# Redesigning a minibinder against a DUF4442 protein

Our starting design is a helical minibinder of 84 residues. It rests its third and fourth helices against the N-terminal region and a neighbouring patch of its target, a DUF4442 domain-containing protein from Alphaproteobacteria. All the structures and binding outcomes here are computed predictions, with nothing measured.

Target: MNPYDMIRAHMMRTIPFATHTGVEITRITDGEAEAILPATPETQNHIATPHAGAVFTLGETASGAAMAGAIAPILLECRPVAAEASIKYLRLAKGQLTATGKTSIPGAEALSALKAEGRIQFDVNVSITDETGELVNEMTVAWHVKSG

Starting binder: NKDEEIKEEAEELLEEMEEAKEEGDKKKFRKLLKEFIEVLKKFKGVREEAKYLQEKVDEDEEQIDKDLYEAARFLFRLFLRNAN

Computed backbone of the complex, before any changes:
């Protein structure tokens, strides 16, 4: 058990829309996170592939988890909000999806800016692969974080 | 008030845990951690996170005291946020 595990568990309790969709955060570290979306009838479209909205929810959740990992030491004293998001739907997905989010800057840089300026905006890049290992989506989420 | 009493008890236990960790006294550290968790369970706003930490402590006795201490600090900071 480490502080990233506490953050993961806390987030899973405070993101009911994502958890209701079936999204699970599986790992958080400094500036990186992994989440999964199991294949279920509730998240699939009429051709038995994941609904585009569920895919977006998966990617946004992974991005928020990666952001939380990057600012973990002061996360609870901050107000993070997603400012912008873009997603590319590259190919039809098969089965369970895995999203890996990685911050565009090191966590230490984000923490320094929050200490000095009280705010920062940075991107989190998300790669989504399907059960076969194919890259099916790419996503960028800009996170705006204020301290205090 | 009740939240202030919880804050004072938890803060004192956290300080004692840090000292036990620095001294390498694993038995004392784990006793203090269990007491700390029980104190924070009294506050509804973090009860589930406290139970989660307790479950994980009970599952694996070989966990590193430094990691457990940092998890406890997160739980305390969550309490402070939700109590304000």

From the binder's third helix, E48 and E49 meet target R13, while Y52 and L53 cover target M6. Binder Q63, in the connecting loop, hydrogen-bonds to the backbone of target M1. On the fourth helix, F74 lies against target M6, I7, H10 and L76, and R77 reaches target P73 and E77.

Every swap is made in the binder. Each design is built from, and compared with, the best so far, which we call the reference.

## E to M at position 48, E to S at position 49, L to G at position 78

Is there any binding benefit from these swaps? None: they are predicted to be a large liability. In the reference, both glutamates touch target R13, E49 forming a salt bridge with it and a hydrogen bond to target H10. Binder L78 covers target H10 and L76. The variant cannot be placed reliably on the target. Losing the acids and putting glycine in a helix could each hurt, but we cannot separate them.

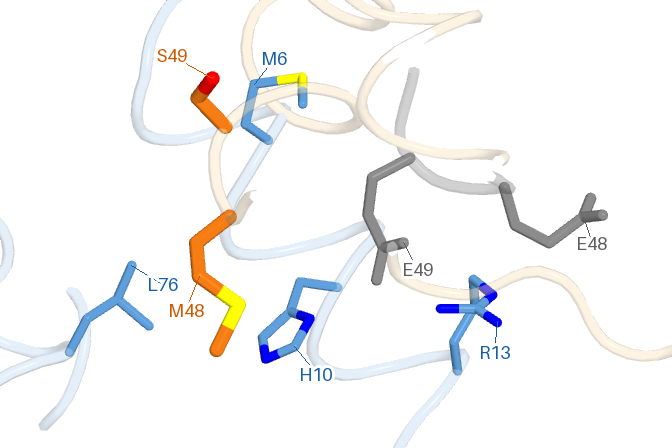
The swaps E to M at position 48 and E to S at position 49, laid onto the reference pose near target H10 and R13, with old side chains gray, new ones orange and target residues blue. The close-ups each come from a single predicted structure, whose polar contacts are dashed; the description keeps to bonds found in a majority of the models.

## F to W at position 74, R to K at positions 77 and 81

Does this variant hold onto the target as well as before? Yes, and it is predicted to hold better. W74 touches target M6, I7, H10 and L76, as phenylalanine does, and its larger ring may fill that mostly nonpolar patch more fully. K77 keeps the hydrogen bond to the backbone of target P73 but loses the salt bridge to target E77. K81 stays against target L76. No swap can claim the credit alone, and all three enter the new reference.

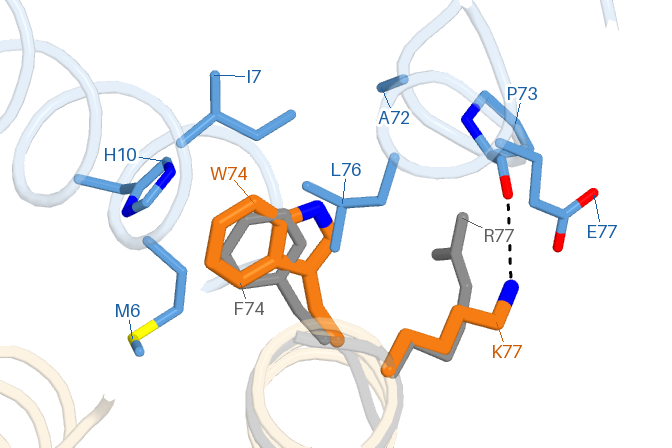
The swaps F to W at position 74 and R to K at position 77, with target M6, I7, H10, P73, L76 and E77.

## E to A at position 48, W to Y at position 74, L to F at position 78

How do these swaps alter the interaction? The modelled interaction is greatly diminished, and no dependable binding arrangement emerges. Alanine offers little to target R13, tyrosine brings a hydroxyl to the patch W74 covers, and phenylalanine may crowd target H10 and L76. Any of these could contribute.

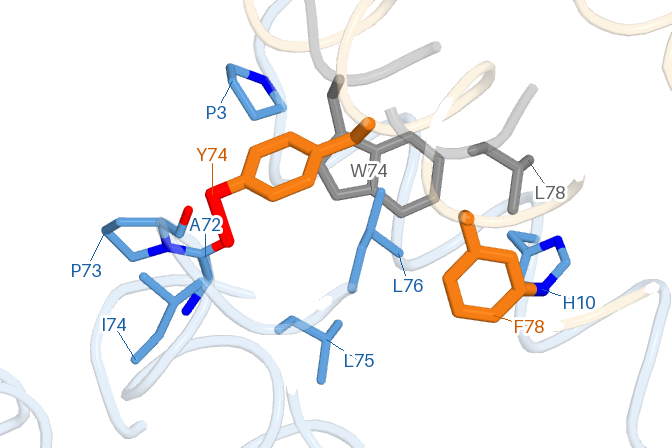
The swaps W to Y at position 74 and L to F at position 78, with target H10, P73 and L76.

## L to M at position 53

Does methionine here improve recognition of the target? Yes, predicted recognition improves greatly, and this becomes the reference. Leucine touches target M1 and M6, whereas methionine touches only M6, so the gain does not come from reaching more residues. Perhaps the flexible, unbranched side chain settles more comfortably against M6.

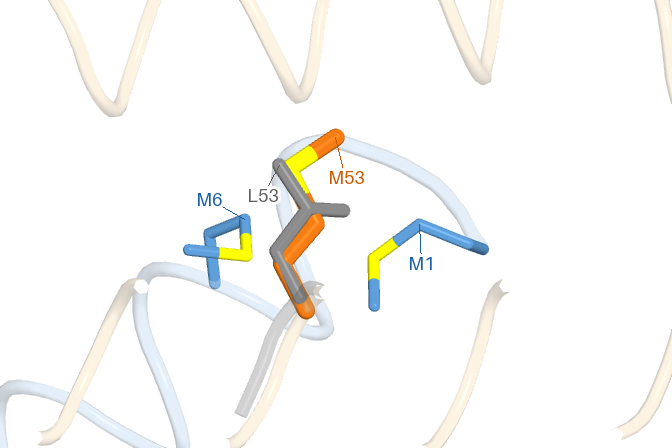
The swap L to M at position 53, with target M1 and M6.

## K to E at position 51

Does this charge reversal weaken the interaction? Yes, it is predicted to, and the reference stays. Neither residue keeps contact with the target from this third-helix position. Nearby, binder E48 gains a salt bridge to target R13, which looks helpful, so the contacts do not explain the decline.

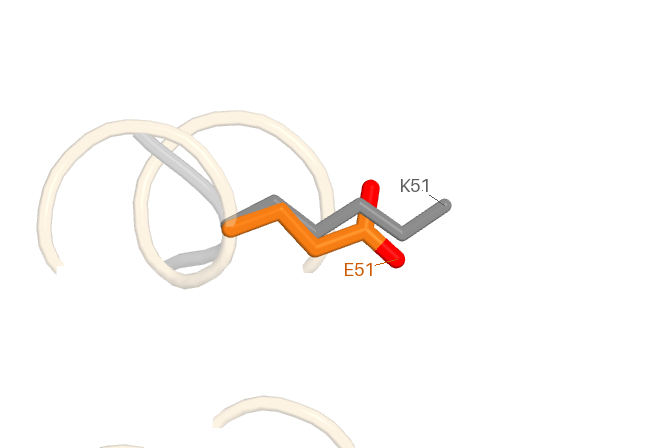
The swap K to E at position 51, with no target residue close enough to draw.

## K to E at position 66

What does this swap do to affinity? It leaves predicted affinity about where it is, so we keep the reference. Position 66 belongs to the fourth helix, but neither side chain engages the target, which probably explains the indifference.

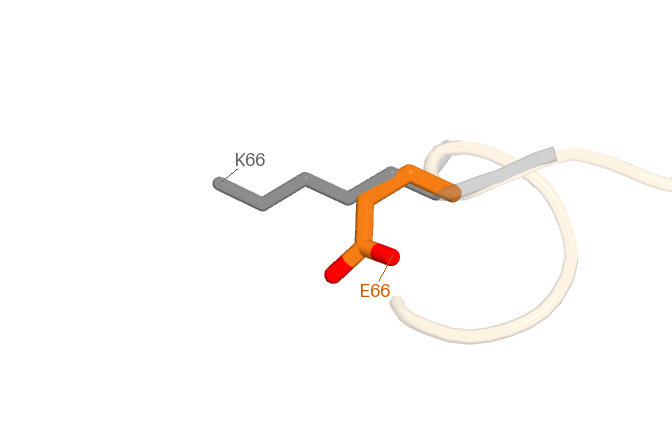
The swap K to E at position 66, with no target residue in range.

## E to A at position 23

Is there any binding benefit from alanine here? The prediction is no benefit and no harm, and the swap is not kept. Both residues sit on the first helix, clear of the target.

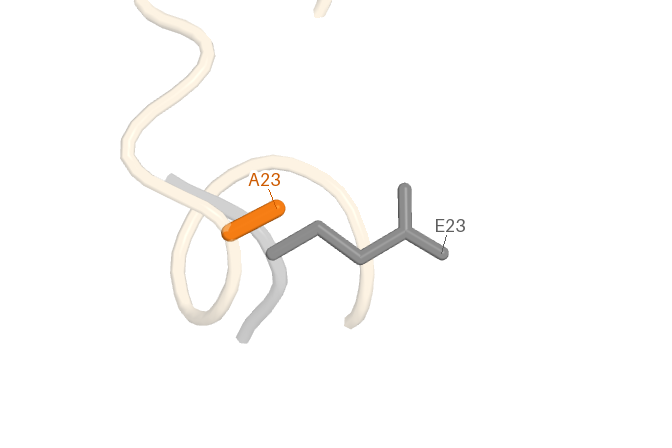
The swap E to A at position 23, with no target residue nearby.

## E to K at position 12, F to Y at position 76, N to L at position 82

Does this variant hold on as well as before? Yes, about as well in the prediction, and the reference stands. Position 12 is on the first helix, and 76 and 82 are on the fourth. None makes lasting contact with the target, before or after.

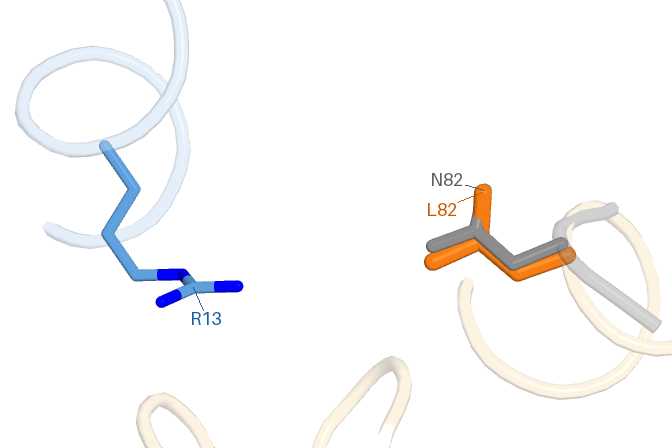
The swap N to L at position 82, with target R13.

## M to V at position 53, A to P at position 71, W to R at position 74

How does the interaction respond to these swaps? It is predicted to be greatly diminished, with no trustworthy placement of the binder. In the reference, M53 meets target M6, A71 nestles against target M1, N2 and P3, and W74 covers its nonpolar patch. Valine shortens the reach, proline tends to break helices, and arginine brings charge to a greasy surface. Each is a plausible cause.

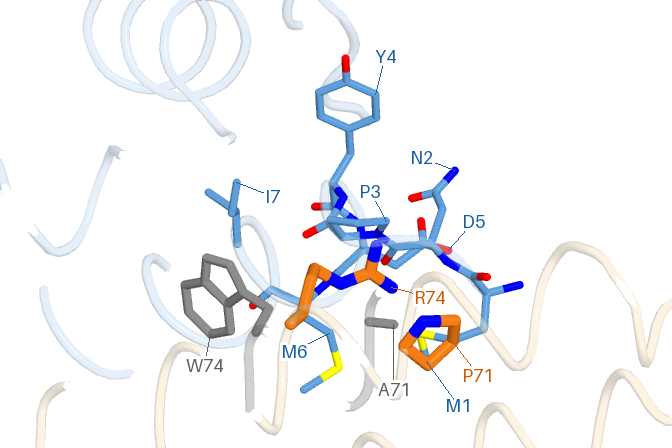
The swaps A to P at position 71 and W to R at position 74, laid onto the reference pose beside target M1, N2, P3, M6 and I7.

## K to L at position 21, K to E at position 51, F to Y at position 76

Do these swaps improve recognition? Yes, predicted recognition improves, and all three join the reference. None of these positions holds a contact with the target, before or after, though binder E48 again gains its salt bridge to target R13.

That bridge is an insufficient explanation, since it also appears when E51 alone does worse. Y76 has appeared in a neutral combination. L21 might steady the first helix, but it is never tested alone, so the gain belongs to the set.

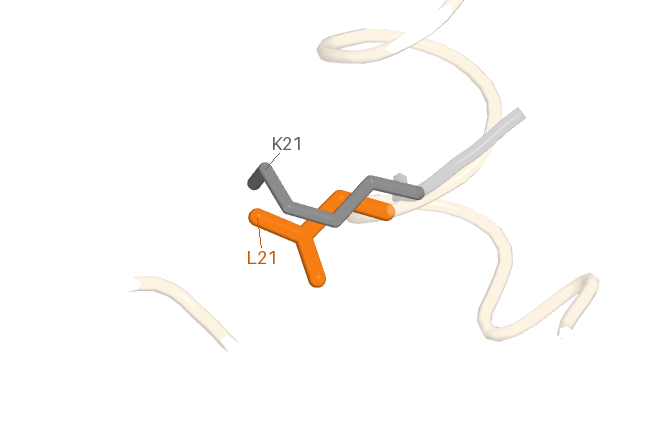
The swap K to L at position 21, with no target residue close enough to draw.

## E to K at position 18

Does lysine here weaken the interaction? Yes, the predicted weakening is large, and we discard the swap. Neither residue engages the target from this first-helix position, so the contacts offer no explanation. A disturbed charge balance within the binder is one possibility.

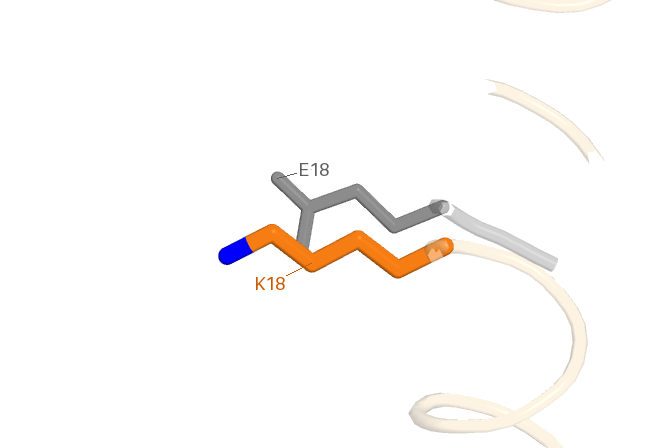
The swap E to K at position 18, with no target residue in range.

## L to P at position 68

What does proline here do to affinity? It sharply reduces predicted affinity. Leucine rests against target M1, while proline only grazes it, and binder Q63 loses its nonpolar contact with M1 too. Proline lacks the backbone hydrogen that a helix uses, so it probably distorts the early fourth helix as well as removing leucine's reach.

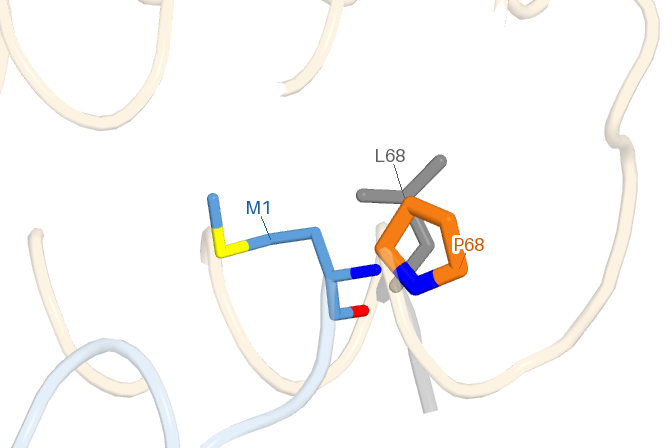
The swap L to P at position 68, with target M1.

## G to Y at position 45, W to L at position 74, K to T at position 77

Is there any binding benefit from this set? None: it is a large predicted liability. L74 keeps target I7 and L76 but loses M6 and H10. T77 touches target L76 but gives up the hydrogen bond to the backbone of P73. In the loop, G45 brushes target R13, whereas Y45 makes no lasting contact. The shorter side chains at 74 and 77 are reasonable suspects, though neither is isolated.

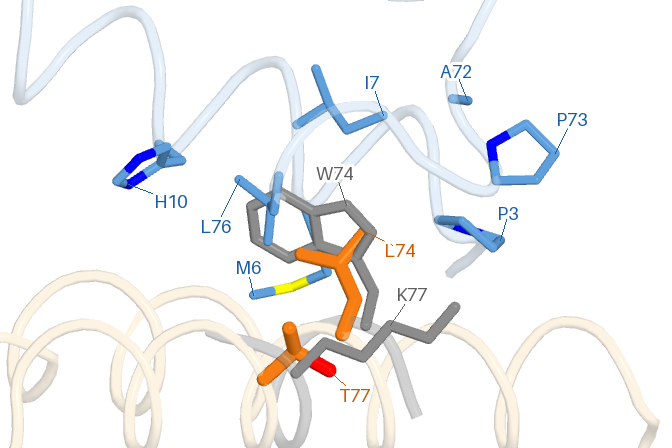
The swaps W to L at position 74 and K to T at position 77, with target M6, I7, H10, P73 and L76.

## E to K at positions 11 and 18, Q to G at position 63

Does this variant hold on as well as before? No, it is predicted to hold less well. Glycine loses both the hydrogen bond and the close fit that Q63 makes with target M1. Positions 11 and 18 remain off the interface. Yet K18 alone causes a larger decline than this whole set, so we cannot simply blame glycine or add the effects together.

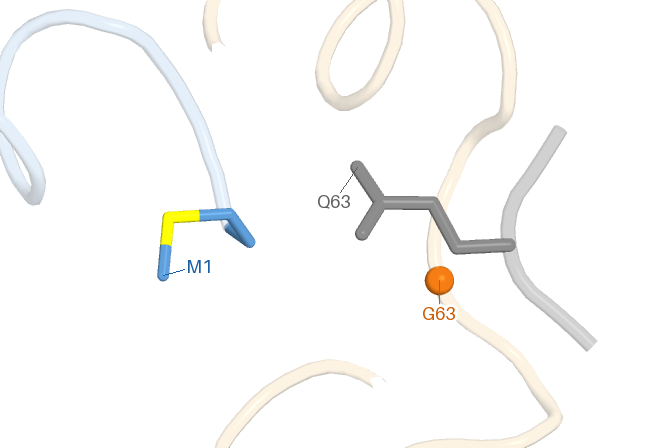
The swap Q to G at position 63, with target M1.

## E to D at position 62

How does the shorter acid alter the interaction? It leaves the modelled interaction essentially unaltered, and the reference stays. This loop position keeps its charge, and neither side chain engages the target.

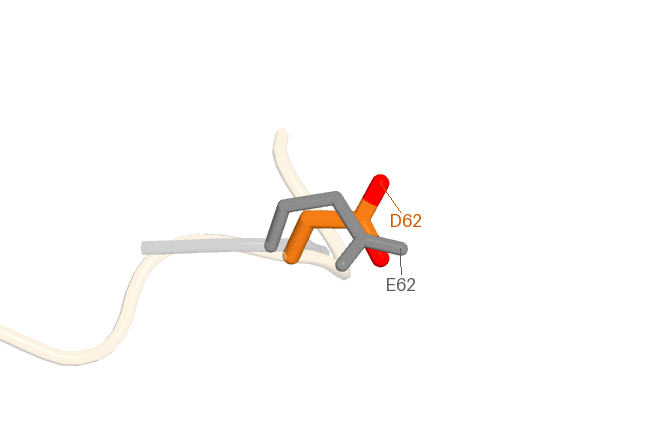
The swap E to D at position 62, with no target residue nearby.

## N to S at position 1, K to E at position 7, E to K at position 12

Do these swaps improve recognition? No, predicted recognition is about the same, and they are not kept. They lie at the binder's N-terminus and along its first helix, without steady contacts to make or lose.

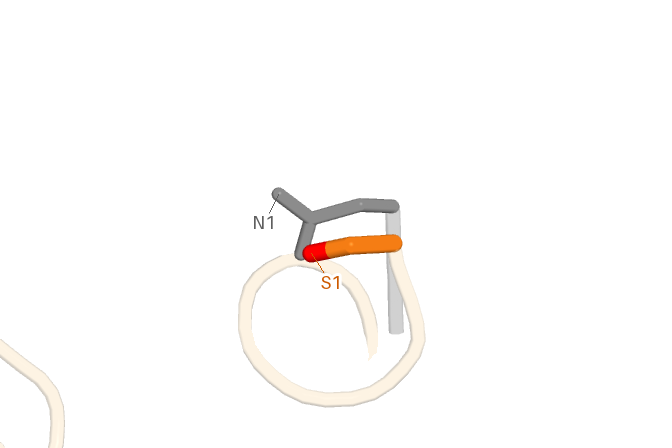
The swap N to S at position 1, with no target residue close enough to draw.

## E to I at position 48, E to R at position 49, D to S at position 67

Do these swaps weaken the interaction? Yes, greatly, according to the prediction. I48 and R49 still touch target R13, but their salt bridges are gone. R49 keeps the hydrogen bond to target H10 and reaches M6, yet it puts a positive charge beside R13. S67 touches target N2 just as aspartate does. Trading attraction for repulsion is the likeliest cause, although the swaps come together.

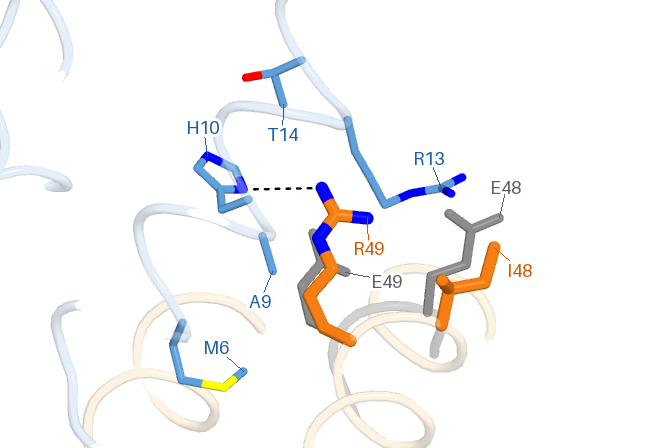
The swaps E to I at position 48 and E to R at position 49, with target M6, H10 and R13.

## What this target wants from a binder

The best design carries L21, E51, M53, W74, Y76, K77 and K81 as its changes. It is predicted to bind far better than the start, with a confidently modelled interface.

Final binder: NKDEEIKEEAEELLEEMEEALEEGDKKKFRKLLKEFIEVLKKFKGVREEAEYMQEKVDEDEEQIDKDLYEAARWLYKLFLKNAN

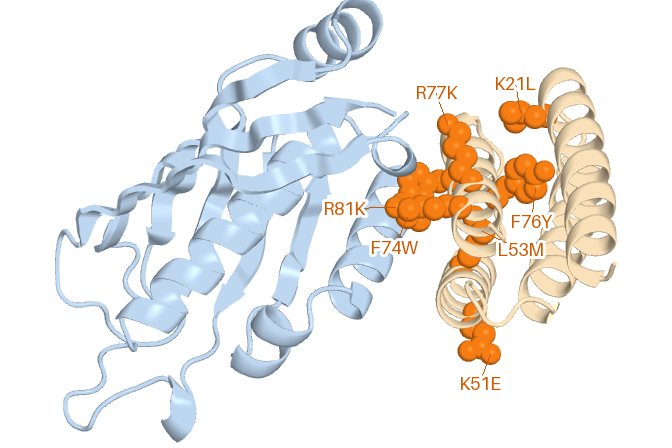
The whole final complex, with the target pale blue, the binder pale orange and the side chains that differ from the start as orange spheres.

The predictions favor nonpolar cover for target M6, I7, H10 and L76. Flexible methionine at binder position 53 has the clearest support, backed by a large aromatic at 74 and leucines at 75 and 78. Binder Y52, never varied, spans target M1, M6 and A9 and hydrogen-bonds to R8.

Around that core, they favor acids at binder positions 48 and 49 facing target R13, and a long hydrogen-bond donor at 77 for the backbone of target P73. Binder Q63, L68 and a small residue at 71 cradle target M1.

They disfavor proline in the fourth helix, positive charge beside target R13, and designs with tyrosine, leucine or arginine replacing binder W74, though much of that evidence comes from combined swaps. Most changes away from the interface are predicted to matter little, but binder E18 is worth keeping, and E51 is favored only in company with L21 and Y76.